The target is AgxP from Pantoea ananas.

Target sequence: MKTLFLSVITLFFYTNASASEKVACIDNNVVQETYECINNEVNVVELSLNKEYQAAKKRINDVYSGSVKDRDEYLRVFTESQRSWLKYRDGDCELASMAAEKNSDASMAYRRICVADLDRERITKIKKVPYG

Starting minibinder sequence: SKMTPKELADEALKITRENPEKLKTPEGVEEIIEAIQKLIEEYEDEATEENKEMAEAIEFLRLLIHFLRRVIASL

The predicted pose of the binder on its target:
């Protein structure tokens, strides 16, 4: 067999990830559509956070299937961690809302963008629960 | 002639919507930001207590710039 070297085909890495695929809420015709898009985006991310939180609790139950006491203690601490994190998020996003006039549509939009961003970070972290 | 508050906000949305290729690079996004910033500079003197709709439009343009900066951070 004399195939010493296969022709090295140059790897064509076509990455499909681009900023345009992640550009939310600026491809709109009117102001109201932009605000509606932001509200829908935060609602979608909030559902994803709840889904991942429930999935994390299931993983904890699976890991501790042989020890009810250790499971209950881990779940207690995890639940308290999530509650504490929600308080942090809401305070931080109140600060973000101050970029615009109090009670304005823009003020609420800054808050919602902040909530969505922090929720995405939290989802990444709780995907590693337990022990991540 | 000068734009109304609605026309100003719609113009800023049009600038972003009609330049999707610019949204793919930090340099392109900065060009869009600069165009919107220029609109703010042109109209912010009209954002007075007696012209709340213009003040709201200017706040909306600043929000769009905030979004565009988040696009840069994700590139």
């Amino acid at each position: 067999m004399k195939t010493l070297f296969l022709s090295v085909i140059t790897l064509f890495f076509y990455t499909n990830a681009s900023a345009s695929e992640k550009v939310a809420c600026i491809d709109n015709n009117v102001v109201q559509e932009t605000y509606e898009c932001i509200n829908n985006e935060v609602n979608v991310v909030e559902l994803s956070l709840n889904k991942e939180y429930q999935a994390a609790k299931k993983r904890i139950n699976d890991v501790y299937s042989g020890s009810v006491k250790d499971r209950d203690e881990y779940l207690r601490v995890f639940t308290e961690s999530q509650r504490s994190w929600l308080k942090y998020r809401d305070g931080d996003c109140e600060l973000a809302s101050m970029a615009a006039e109090k009670n304005s549509d823009a003020s609420m939009a800054y808050r919602r963008i902040c909530v969505a961003d922090l929720d995405r970070e939290r989802i990444t972290k709780i995907k590693k629960v337990p022990y991540g | 002639s000068k734009m109304t508050p609605k026309e100003l906000a719609d113009e800023a949305l049009k600038i972003t919507r009609e330049n999707p290729e610019k949204l793919k690079t930090p340099e392109g996004v900065e060009e869009i930001i600069e165009a919107i910033q220029k609109l703010i500079e042109e109209y912010e003197d009209e954002a007075t207590e007696e012209n709340k709709e213009m003040a709201e439009a200017i706040e909306f343009l600043r929000l769009l710039i905030h979004f565009l900066r988040r696009v840069i951070a994700s590139l």

Every structure described here, and every effect on binding, is a prediction that was computed rather than measured.

The starting design is our first baseline, and a variant takes over that role only by improving on it. We begin with F60W, in the binder's fourth helix, where the phenylalanine nestles against target V31, T34 and Y35. The variant is a far poorer predicted binder, and F60 stays. No reliable placement on the target emerges, so there are no new contacts to read. Most likely the larger indole does not fit a space that accommodates a phenyl ring.

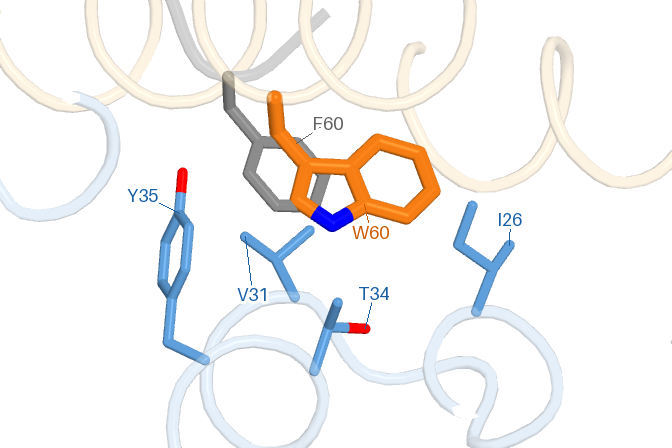
Binder F60W beside target I26, V31, T34 and Y35, with the old side chain in gray, the new one in orange and target residues in blue. Dashes in these pictures mark polar contacts in a single prediction; the text counts only contacts that most of the models share.

Further along the same helix, V71L lengthens a valine that has no consistent contact with the target. Predicted binding is about the same, and the baseline keeps its valine. Leucine finds no steady partner either, so the extra carbon apparently adds nothing to the interface.

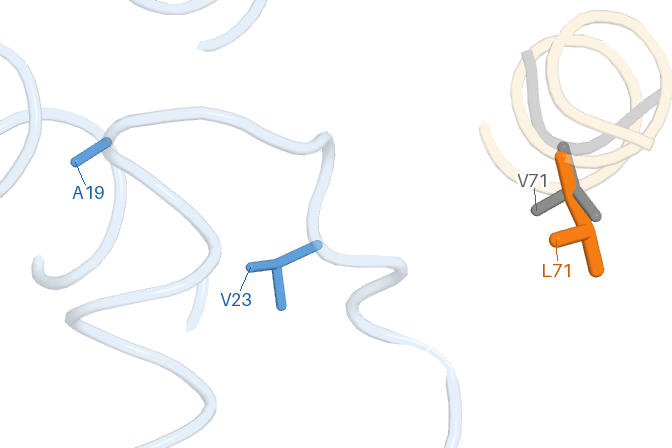
Binder V71L, shown with target A19 and V23.

E59V, also in the fourth helix, replaces a glutamate that lies against target A100 and E101. It hydrogen bonds to the E101 backbone, although this brings like charges close together. The result is a poorer predicted binder, which is set aside. The complex cannot be modelled with confidence, so any explanation is tentative. Valine removes the repulsion, but its β-branched, nonpolar side chain may sit badly in a helix and beside a polar target loop.

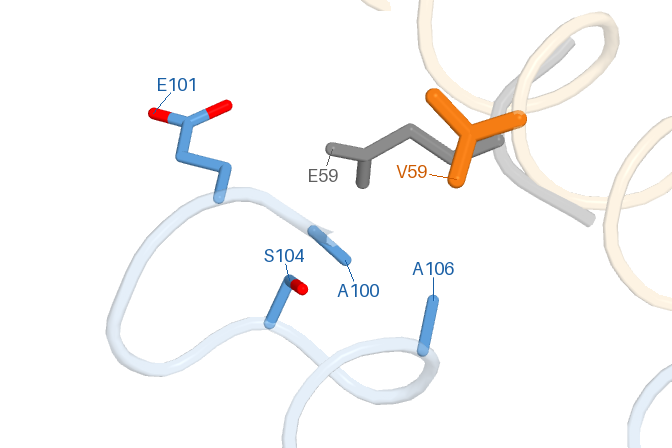
The binder's E59V replacement near target A100, E101, S104 and A106.

In the binder's first helix, T16 hydrogen bonds to the backbone of target I26, and T16I removes the hydroxyl responsible. This variant is a better predicted binder and becomes the baseline. The isoleucine packs against I26, and binder L68 also comes into contact with that residue while binder L23 loses touch with it. Covering a hydrophobic loop residue seems to be worth more here than a hydrogen bond that water could also supply.

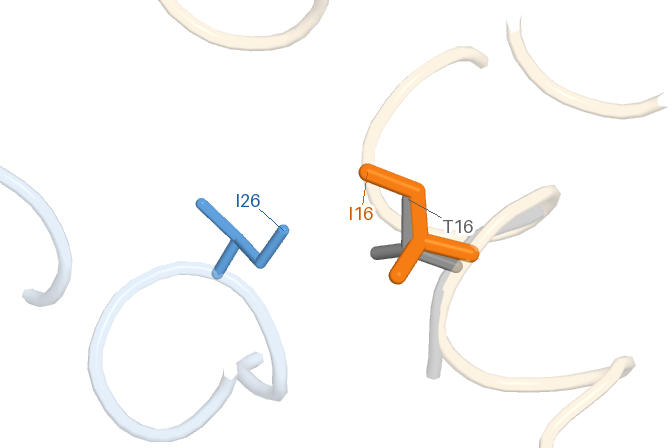
Binder T16I next to target I26.

A55R puts a long, positively charged side chain on the fourth helix, where alanine makes no steady contact with the target. It gives a better predicted binder, so R55 joins I16 in the baseline. The arginine lies along target E101 and forms a salt bridge with it. Nearby, binder E59 picks up packing against E101 and a hydrogen bond to target S104. The likely benefit is a complementary charge for E101, which may also ease the approach of the binder's own glutamate.

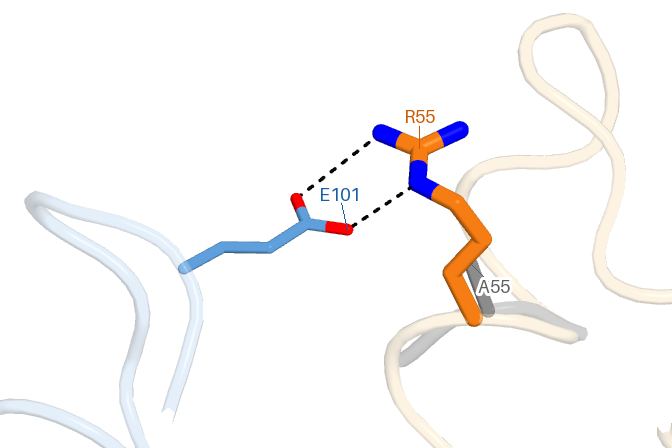
Binder A55R, drawn with target E101.

Near the end of the fourth helix, S74A takes the hydroxyl off a serine that rests against target K22. The prediction hardly moves, and the serine is retained. Alanine touches K22 as well, which suggests that this contact does not depend on the hydroxyl.

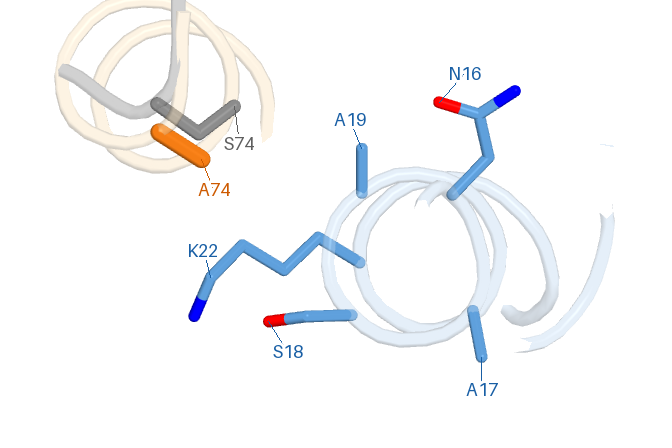
The binder's S74A replacement with target N16, A17, S18, A19 and K22.

V29I adds a methyl group in the binder's third helix, at a valine with no regular partner on the target. The variant is neither a better nor a poorer predicted binder, and it is not carried forward. Isoleucine stays out of the interface too, and the fold presumably tolerates so conservative a replacement.

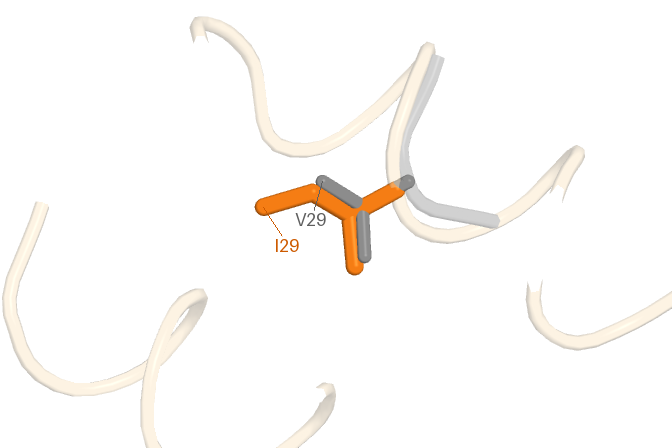
Binder V29I, with no target residue near enough to draw.

Back on the fourth helix, R70L replaces an arginine with mixed surroundings. It packs against target I113 and forms a salt bridge with D117, but it also sits near the positive charges of target K22 and R120. Leucine makes a far poorer predicted binder, so the arginine remains. The variant has no dependable bound arrangement to inspect. A reasonable inference is that pairing with D117 matters much more than relief from the neighbouring positive charges.

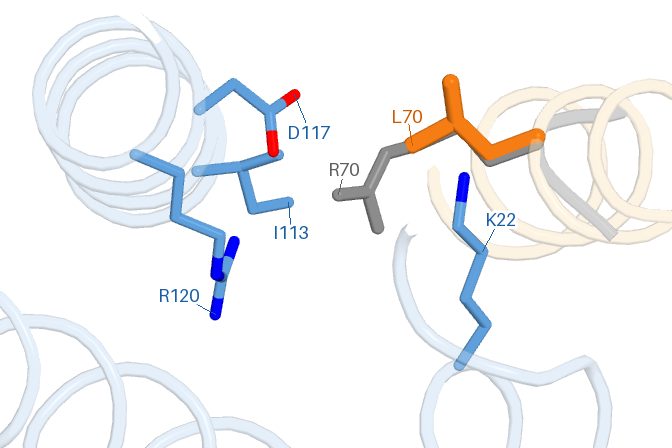
Binder R70L laid onto the earlier design's pose, with target K22, I113, D117 and R120.

V71I returns to binder position 71, whose valine touches target V23 in the present baseline. Predicted binding is essentially unchanged, and valine stays. Isoleucine makes the same contact with V23, while binder S74 loses touch with target K22. As with leucine, a little more hydrocarbon seems to buy nothing here.

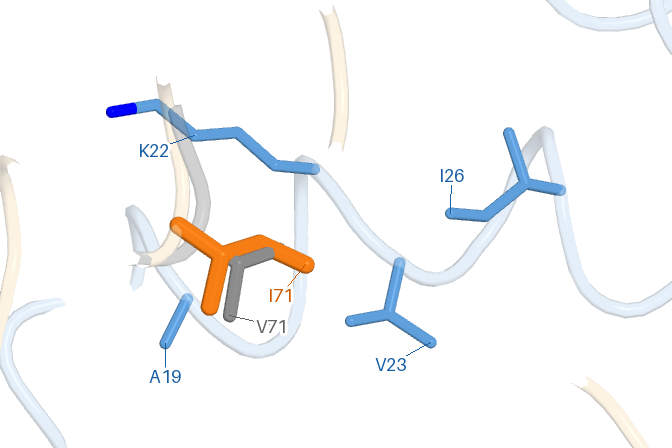
Binder V71I among target A19, K22, V23 and I26.

R70F offers an aromatic ring in place of the arginine that lies on target I113 and pairs with D117. This is a far poorer predicted binder and is dropped. The ring does pack, against target I113, A116, D117 and R120, but the salt bridge is gone, and binder R55 no longer packs against target E101. Taken with the leucine variant, this suggests that nonpolar contact cannot stand in for a charged partner to D117.

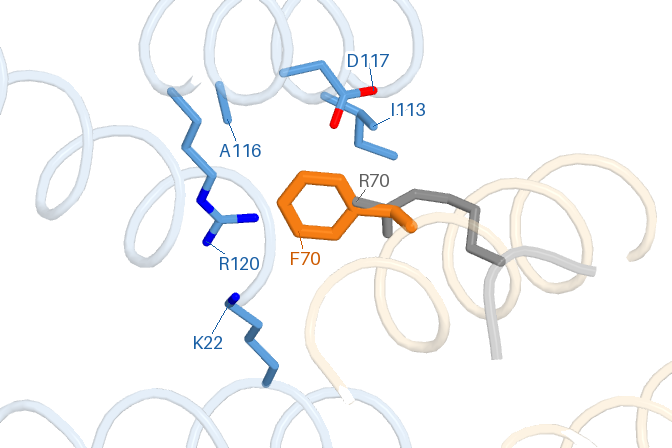
The binder's R70F replacement beside target K22, I113, A116, D117 and R120.

R55K keeps the positive charge at a binder position where arginine both packs against target E101 and forms a salt bridge with it. The lysine version is a poorer predicted binder, leaving R55 in place. The salt bridge survives, but neither the lysine nor binder E59 packs against E101. Charge therefore seems to be only part of the story, with arginine's broad, flat guanidinium group probably providing a closer fit.

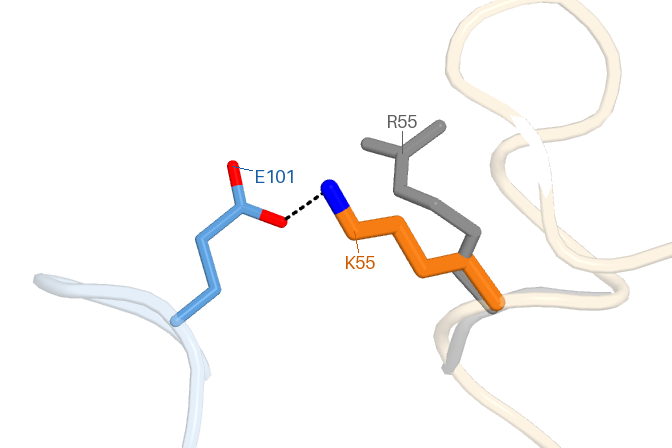
Binder R55K opposite target E101.

On the first helix, L13Q puts a polar amide where leucine leans on target V30. A poorer predicted binder results, and the baseline is unchanged. Glutamine still touches V30, and it adds hydrogen bonds to target T34 and the backbone of N28. Those bonds probably fail to repay the cost of taking an amide out of water and giving up leucine's hydrophobic surface.

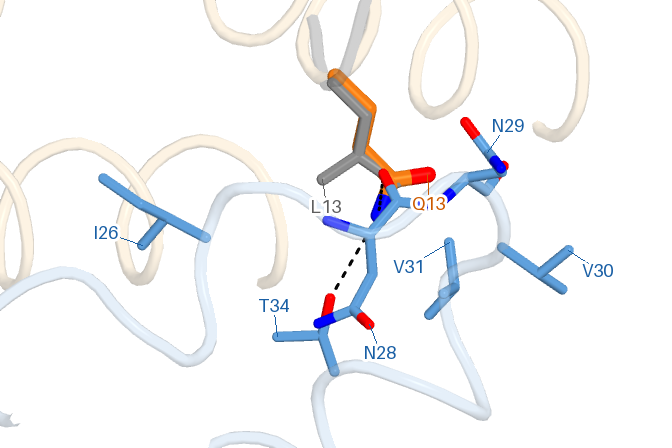
Binder L13Q with target I26, N28, N29, V30, V31 and T34.

I16V trims a methyl group from the first-helix isoleucine that covers target I26. The two designs are comparable predicted binders, and I16 is kept. Valine still reaches I26, and the loss of the contact between binder S74 and target K22 has no evident cost. What seems to count at position 16 is nonpolar character, with some latitude in size.

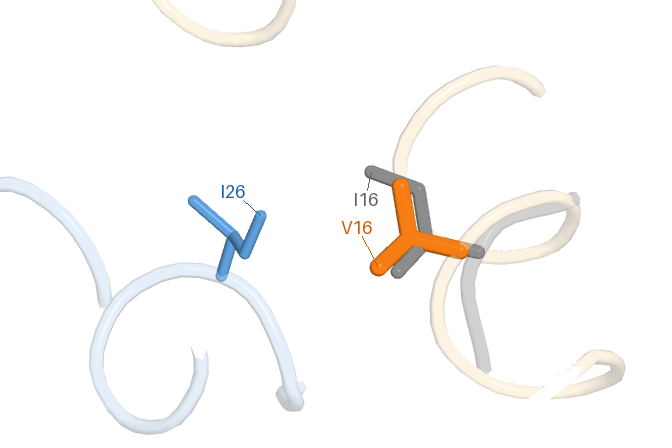
Binder I16V alongside target I26.

E59S shortens the fourth-helix glutamate, which now lies against target A100 and E101 and hydrogen bonds to S104 and the E101 backbone. Predicted binding stays level, so the glutamate is carried on. Serine only grazes target A100, A106 and Y110, and the lost contacts may be offset by the end of the repulsion with E101. Since the glutamate appears dispensable, the earlier E59V result probably reflects something about valine itself.

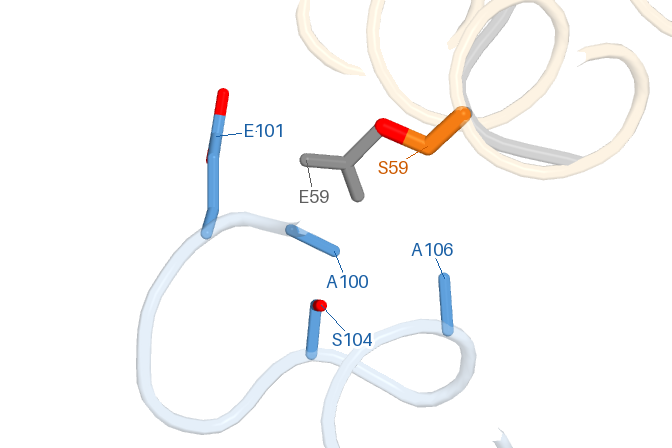
Binder E59S, shown with target A100, E101, S104 and A106.

With L13T, a short, β-branched, polar residue replaces the first-helix leucine that contacts target V30. The variant is a far poorer predicted binder, and leucine stays. Threonine touches target D27 and N28 instead of V30. Elsewhere, binder R17 loses its hydrogen bond to the N28 backbone, and binder F67 and S74 come away from target C25 and K22, respectively. Both replacements at position 13 point to a need for a hydrophobic side chain long enough to reach V30, which may also help seat the neighbouring contacts.

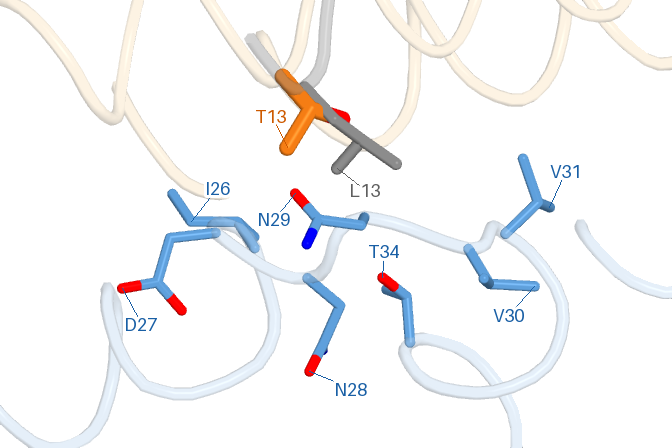
The binder's L13T replacement with target I26, D27, N28, N29, V30, V31 and T34.

F67L puts a smaller, aliphatic side chain in the fourth helix, where the phenyl ring touches target C25, I26, I38 and I113. It is a better predicted binder and becomes the baseline. Leucine keeps only the contacts with I26 and I113. Around it, binder L13 gains contact with target N28 and binder L23 returns to I26, while binder L64 leaves I26 and binder S74 leaves target K22. The contacts alone do not explain the gain, though a smaller residue may let the surfaces settle together more comfortably.

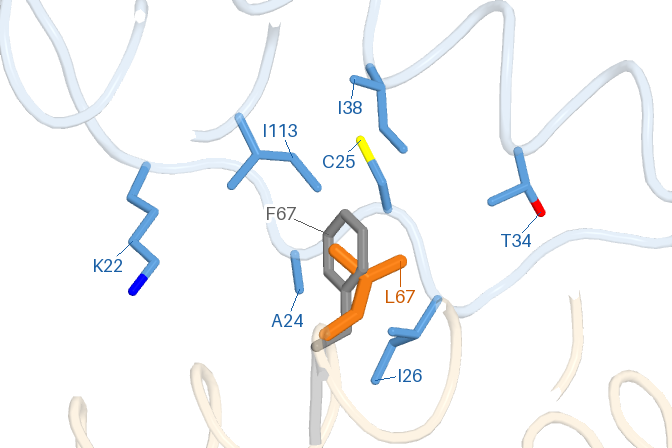
Binder F67L amid target K22, A24, C25, I26, T34, I38 and I113.

The best design of the series carries T16I, A55R and F67L. It is a far better predicted binder than the starting design, and its interface is modelled with confidence.

Final sequence: SKMTPKELADEALKIIRENPEKLKTPEGVEEIIEAIQKLIEEYEDEATEENKEMREAIEFLRLLIHLLRRVIASL

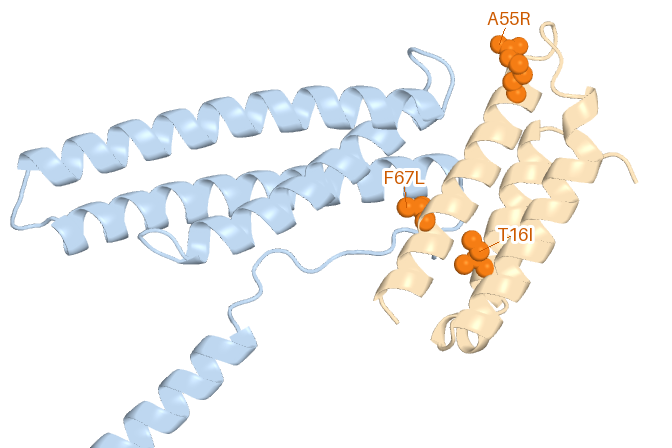
The whole final complex, with the target in pale blue, the binder in pale orange and the side chains that differ from the start as orange spheres.

For this target, the predictions favor well-fitted hydrophobic contacts flanked by salt bridges. On the binder's first helix, that means leucine at 13 against target V30, and isoleucine or valine at 16 against target I26. On the fourth helix, it means phenylalanine at 60 against target V31, T34 and Y35, and leucine at 67 between target I26 and I113. Arginines at binder positions 55 and 70 bracket this patch, pairing with target E101 and D117. Binder R17, L23, L63 and H66 also contact the target in the final model, but no variant tests them.

The predictions disfavor polar residues at binder position 13, tryptophan at 60, nonpolar replacements at 70 and lysine in place of arginine at 55. At 59 they accept glutamate or serine but penalize valine, and conservative replacements at 29, 71 and 74 make little difference. Across the series, they reward a side chain of suitable size and chemistry more than one that simply touches more of the target.